The target is a DUF5626 family protein from Lactiplantibacillus.

Target sequence: MCSFTCKARATTHTYSVSEANYSWSASYKVKVVKNKIVKISNVKLHSFTGKIIGYSTAHNAKKATLTIVKSYKIVRTRIRLIATFSHGSLHVKAS

Starting nanobody, numbered sequentially along the chain: QVQLQESGGGLVQPGGSLRLSCAASGTSDPSPVMGWYRQAPGKERELVASIFRYYPPRYAESVEGRFTISRDNVKNTLYLQMNSLKPEDTAMYYCRDFKYFSWGQGTQVTVSS

Modelled complex:
């Protein structure tokens, strides 16, 4: 328990989120201020199979998502690179 | 974070060979995907070859059969063996890490008689 005399630091951290596999790679940065996600930036993308035709980002205080749309032949696929902030750390998952 | 240092470029006659090296440092866990790009004067950088562990390497059509990408996981070094070089292979060659999207500074290859 922290009393009113306990000095809470205004902590700003920038995390790098990245994933790479046979089909694609991606990275972005996540700015966290006082344990809340406030910004996504510096999106970088590469496709090894097919073409990236678009991307978008979204976040709330605890979750950042990069959504990538790829086209390979006539098939379109959505990929999500998700960063979740919990218990003072950032957890990364791709789907 | 990863730092990349290319070497092995130079001047060579058509039909000659060169071997490029890219030493990677700053991580104990090497990126699963790395590649070589080249940039000729007045052109955009193009991906020449890439390698993902456990899968066969990939090559641009213009270099297929002449260039070979490989890596040495003990030395954490990426290689590009370039055979049967042509004047159109003249370019600055760059190593790239696709997990951290890092670039090296480049090494010049010039193919000229």

All structures and effects described here come from computational prediction, not from measurement.

## Variant 1: Y55G

Compared with the starting design, does Y55G improve binding? No, predicted binding declines. In the binder's CDR2, Y55 rests against target Y22, whereas glycine keeps no steady contact. A side chain here seems necessary to cover that ring. The starting design remains the current lead.

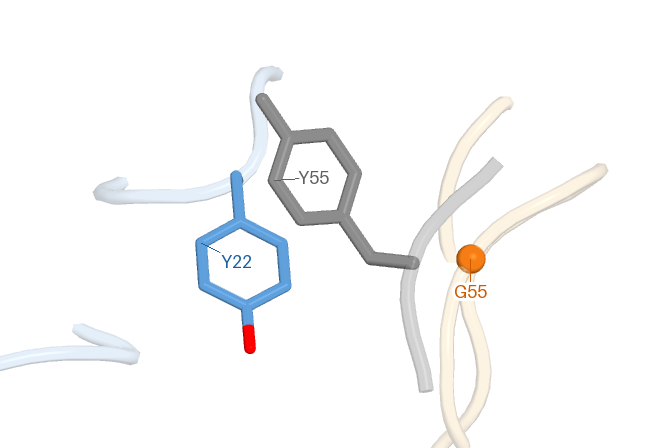
Y55G beside target Y22, with the old side chain gray, the new one orange and target residues blue. Each close-up shows one of several predicted models, with close polar atoms joined by dashes; the text goes by what most predictions agree on, which may be fewer bonds.

## Variant 2: S50D, F52S, F101Y

Would S50D, F52S and F101Y be a step backward? Yes, predicted binding worsens greatly. In CDR2, S50 grazes target F48 and F52 meets target N21 and Y22. In CDR3, F101 spans two target strands, at S25–S27 and K44–H46. The variant cannot be placed reliably and is dropped. Losing the ring at 52 may contribute, but no mutation is isolated.

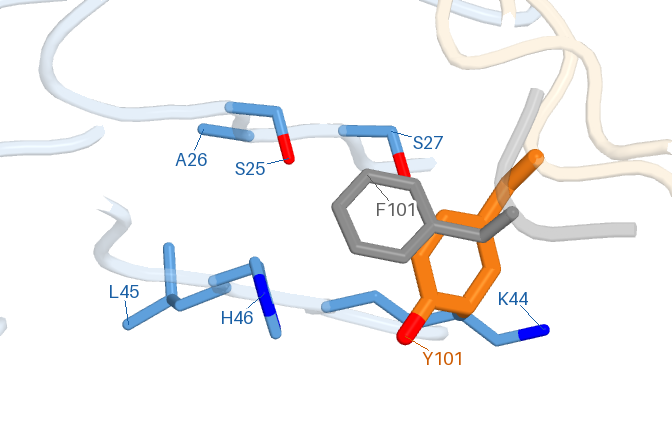
F101Y with target S25–S27 and K44–H46.

## Variant 3: Y55F

How would Y55F change engagement with the target? It leaves predicted engagement about the same. Phenylalanine lies against target Y22 as tyrosine does, suggesting that the binder's hydroxyl adds little. The current lead keeps Y55.

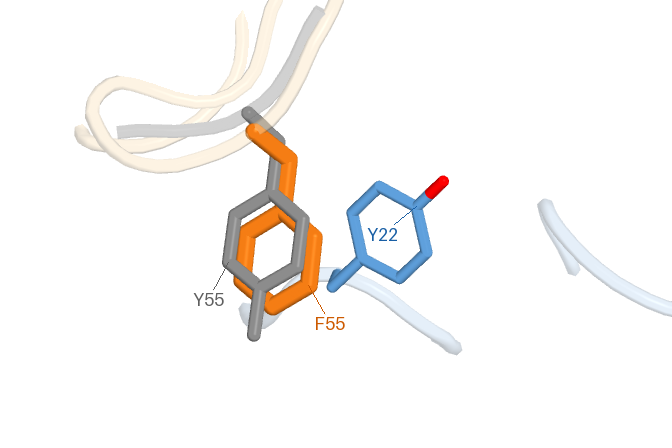
Y55F next to target Y22.

## Variant 4: V33I, F98D, Y100P

Is the combination of V33I, F98D and Y100P beneficial, detrimental or neutral? Strongly detrimental, by prediction. V33 in CDR1 contacts target N21 and F48. In CDR3, F98 sits against target H46 and F48 while its backbone hydrogen-bonds to target S25, and Y100 brushes target S18.

The rejected variant has no dependable pose. Aspartate may suit the aromatic patch poorly, and proline may distort the loop, but the three effects cannot be separated.

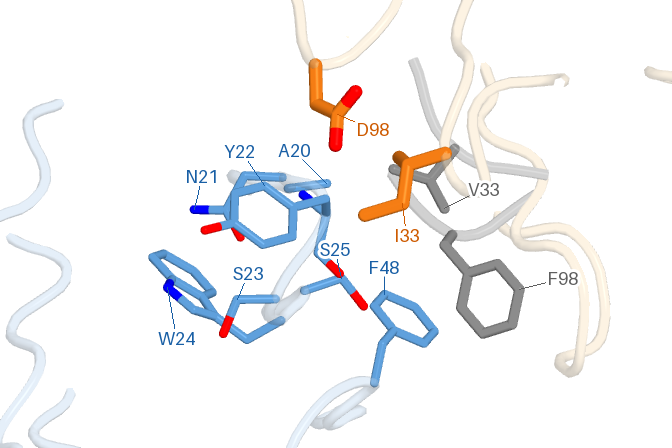
V33I and F98D with target A20–S25 and F48.

## Variant 5: F52L

Is the effect of F52L on affinity enhancing, neutral or detrimental? It is predicted to be detrimental. Binder F52 lies against target N21 and Y22, and with leucine the binding arrangement becomes uncertain. Leucine is also hydrophobic, so the size or flat face of the ring probably matters. F52 stays.

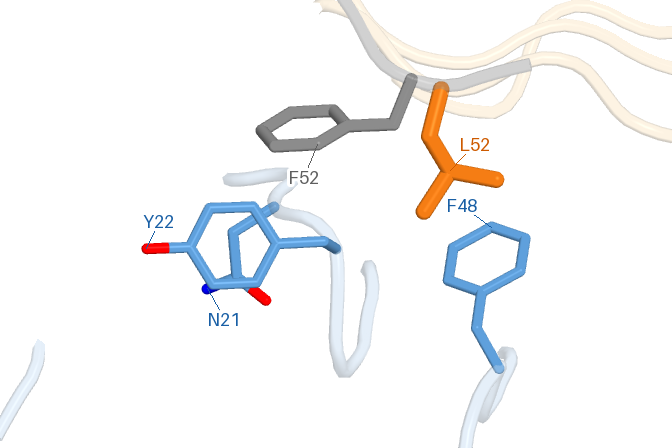
F52L near target N21, Y22 and F48.

## Variant 6: Y55F, R58Y, F98T

Do Y55F, R58Y and F98T improve on the current lead? No, computed binding falls sharply. R58 in CDR2 contacts target Y22 and F48, hydrogen-bonding to both backbones and to the Y22 side chain. Tyrosine is unlikely to reproduce that network, and threonine at 98 removes the ring beside target H46 and F48.

Since Y55F alone is neutral, suspicion falls on the other two, though there is no trustworthy pose to inspect. None is kept.

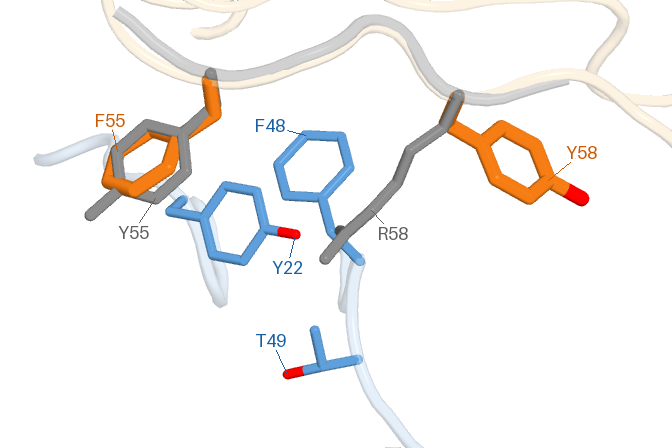
R58Y and Y55F, overlaid on the earlier design's pose, with target Y22, F48 and T49.

## Variant 7: V33R, F98Y, F101S

Would V33R, F98Y and F101S set the binder back? Yes, modelled binding is much worse. Arginine brings bulk and charge to a position beside target F48, tyrosine adds a hydroxyl near the same patch, and serine removes the ring spanning two target strands. Any of these could hurt, and the new contacts are uncertain. The current lead stands.

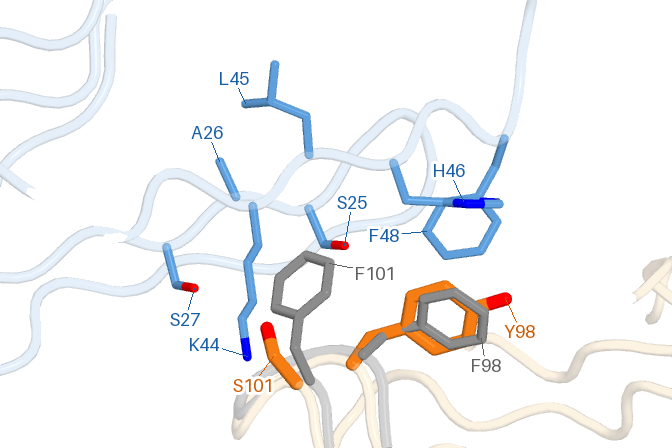
F101S and F98Y, overlaid on the earlier design's pose, with target S25–S27, K44–H46 and F48.

## Variant 8: P32L, R58K, K99S

What do P32L, R58K and K99S do to engagement? They are predicted to weaken it. P32 in CDR1 touches target A20, while K99 in CDR3 only skims target S18, A20 and S27. Lysine at 58 keeps the charge but lacks arginine's spread of hydrogen-bond donors, and losing proline may loosen CDR1. Without a reliable pose, these remain guesses. The variant is set aside.

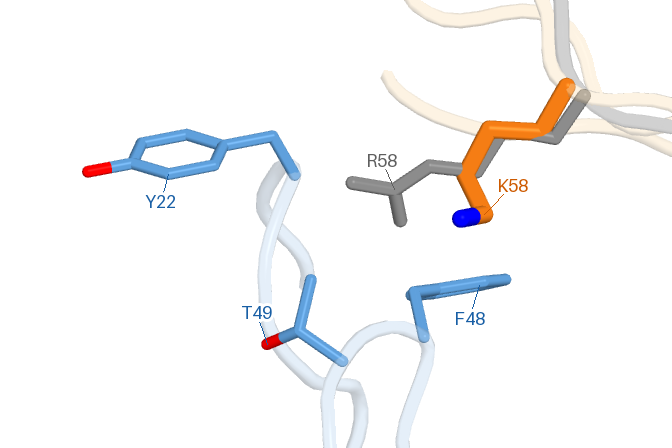
R58K with target Y22, F48 and T49.

## Variant 9: V33A, S50N, F52I

Which label fits V33A, S50N and F52I together: beneficial, detrimental or neutral? Detrimental, in the prediction. Between them, the original residues face target N21, Y22 and F48. Shrinking valine and removing the aromatic ring plausibly leave this patch less well covered, which agrees with F52L. The variant's placement is unclear, however, as is each mutation's share. All three are discarded.

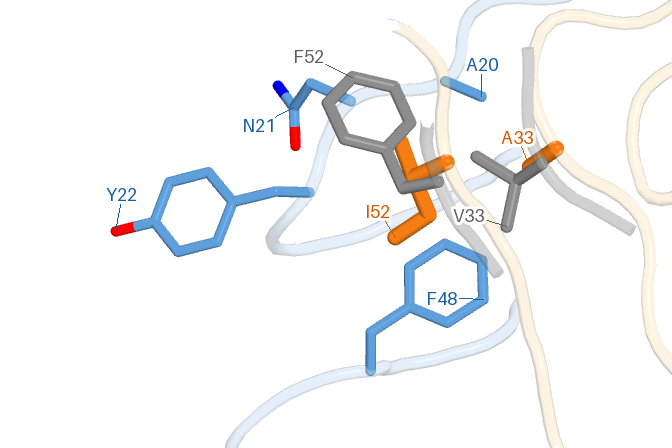
F52I and V33A with target A20–Y22 and F48.

## Variant 10: F98R

Should F98R be classed as enhancing, neutral or detrimental? Severely detrimental to predicted affinity. Arginine could in principle keep the backbone hydrogen bond to target S25, yet no convincing pose emerges. This points to the phenyl ring's fit against target H46 and F48, which a flexible, charged side chain probably cannot match. The binder keeps F98.

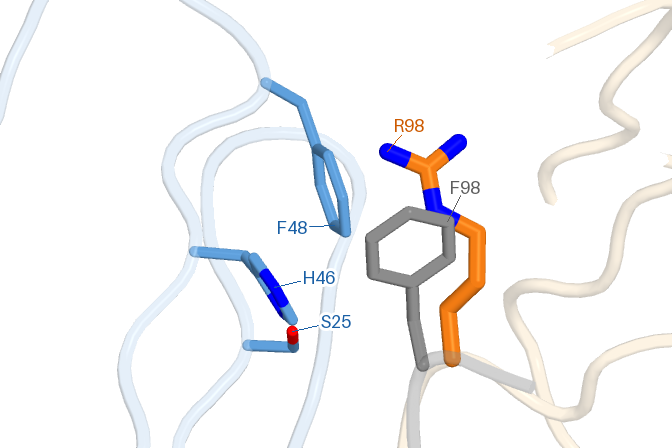
F98R with target S25, H46 and F48.

## Variant 11: V33F

Does the V33F version bind better than the current lead? No, it is expected to bind far less well. Binder V33 tucks against target N21 and F48, and phenylalanine leaves the complex without a settled arrangement. Both side chains are nonpolar, so crowding is a likely cause. V33 is retained.

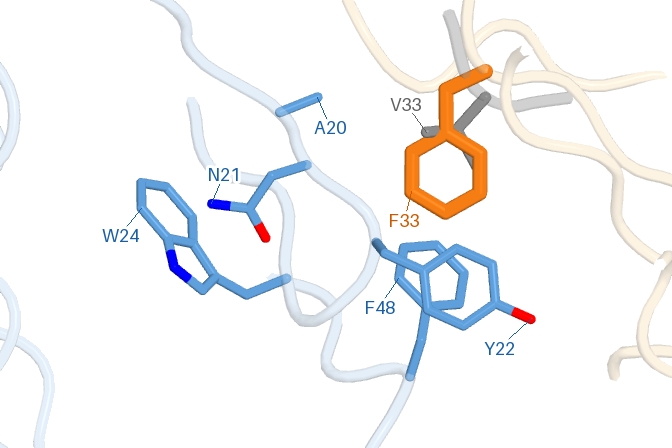
V33F among target A20–Y22, W24 and F48.

## Variant 12: P32F, R58I, F101Q

Are P32F, R58I and F101Q a step backward? Yes, a large one for predicted binding. Phenylalanine adds bulk near target A20, isoleucine cannot make arginine's hydrogen bonds to target Y22 and F48, and glutamine replaces the strand-spanning ring with a polar amide. Each is a plausible cost, but the variant's contacts cannot be read with confidence. It is not carried forward.

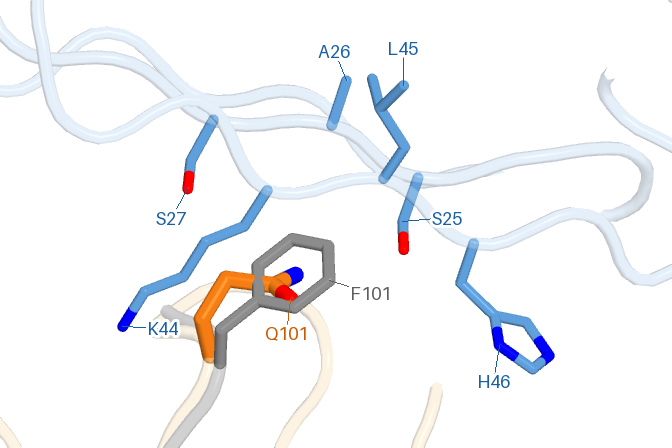
F101Q, overlaid on the earlier design's pose, with target S25–S27 and K44–H46.

## Variant 13: Y55M

How does Y55M affect engagement with the target? It strengthens predicted engagement. Methionine preserves the contact with target Y22, and binder F52 gains one with target F48. A flexible, nonpolar chain may cover Y22 while letting CDR2 settle more favorably. Together with the glycine and phenylalanine results, this suggests that position 55 needs hydrophobic surface but not a ring. This variant becomes the current lead.

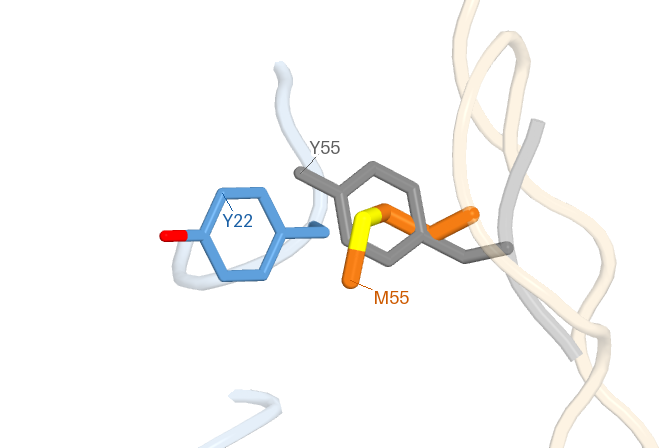
Y55M beside target Y22.

## Variant 14: V33F, F52H, K99Y

Is adding V33F, F52H and K99Y beneficial, detrimental or neutral? The computed effect is heavily detrimental. In the current lead, V33 meets target A20, N21 and F48, F52 meets target Y22 and F48, and K99 makes only glancing contact. The variant yields no reliable pose.

V33F is already very damaging alone and could explain the loss, so little can be concluded about its companions. The Y55M design remains the current lead.

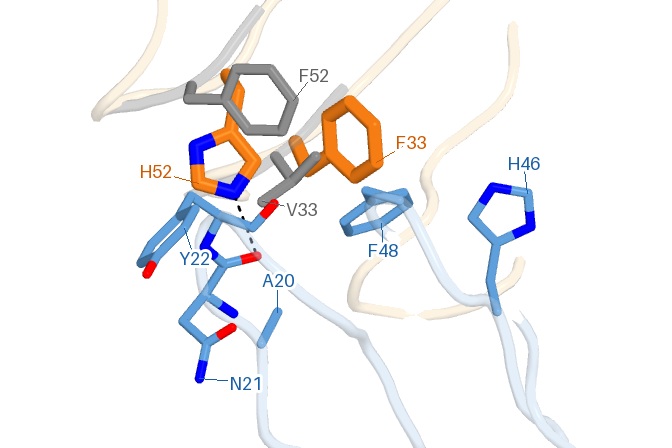
V33F and F52H with target A20–Y22, H46 and F48.

## Variant 15: K99Y, Y100F, F101W

Are K99Y, Y100F and F101W together enhancing, neutral or detrimental? Strongly enhancing for predicted affinity. Where binder K99 hardly reaches the target, Y99 lies along target S18, E19 and A20, and its backbone hydrogen-bonds to S18. Binder W101 keeps the contacts with target S25–S27 and K44–H46 and adds a hydrogen bond to S27, which an indole NH can offer and a phenyl ring cannot.

Binder F100 has no steady contact, losing tyrosine's faint touch on target S18. Elsewhere, binder F98 gains packing against target S25, and binder P32 leaves target A20. Broader coverage of the strands and the new hydrogen bonds probably explain the gain, though no single mutation can be credited. All three join Y55M in the current lead.

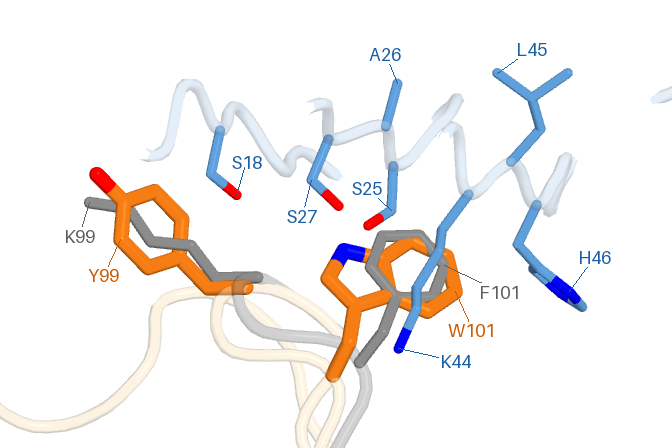
F101W and K99Y with target S18, S25–S27 and K44–H46.

## Variant 16: F52Y

Does F52Y improve binding over the current lead? No, predicted binding is on a par. Tyrosine still meets target N21 and Y22 but loses target F48. Binder P56 hydrogen-bonds through its backbone to target Y22, and binder R58 gains packing against Y22 and a hydrogen bond to its backbone. Meanwhile, binder V33 loses target A20 and N21, and framework L47 loses target F48. The gains and losses appear to cancel, and F52 stays.

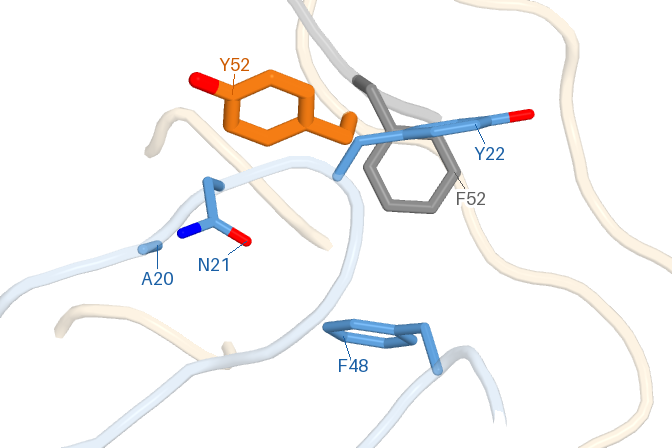
F52Y with target A20–Y22 and F48.

## What the target favors

The best design carries Y55M, K99Y, Y100F and F101W. Its interface is confidently modelled, and it is predicted to bind far better than the starting nanobody.

Final sequence: QVQLQESGGGLVQPGGSLRLSCAASGTSDPSPVMGWYRQAPGKERELVASIFRYMPPRYAESVEGRFTISRDNVKNTLYLQMNSLKPEDTAMYYCRDFYFWSWGQGTQVTVSS

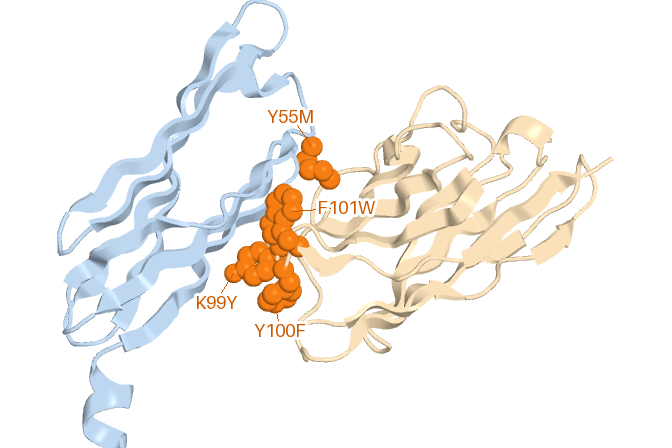
The final complex, with the target pale blue, the binder pale orange and side chains that differ from the start as orange spheres.

The predictions favor an aromatic CDR3 laid across the target's strands: F98 against target S25, H46 and F48, Y99 along target S18–A20, and W101 over target S25–S27 and K44–H46. Each pairs packing with a hydrogen bond, while position 100 needs no steady contact.

Around target Y22 and F48, they favor a compact valine at binder position 33, phenylalanine or tyrosine at 52, and methionine at 55, with binder L47 and S50 also resting on F48. Binder R58 has no steady contact in the final design, but every combination replacing it fares worse, so keeping it is the cautious choice.

The clearest things to avoid are a bulky ring at 33, leucine in place of the ring at 52, glycine at 55 and arginine at 98. Aspartate or threonine at 98 and nonaromatic polar residues at 101 also look unfavorable, though that evidence comes only from combined mutations.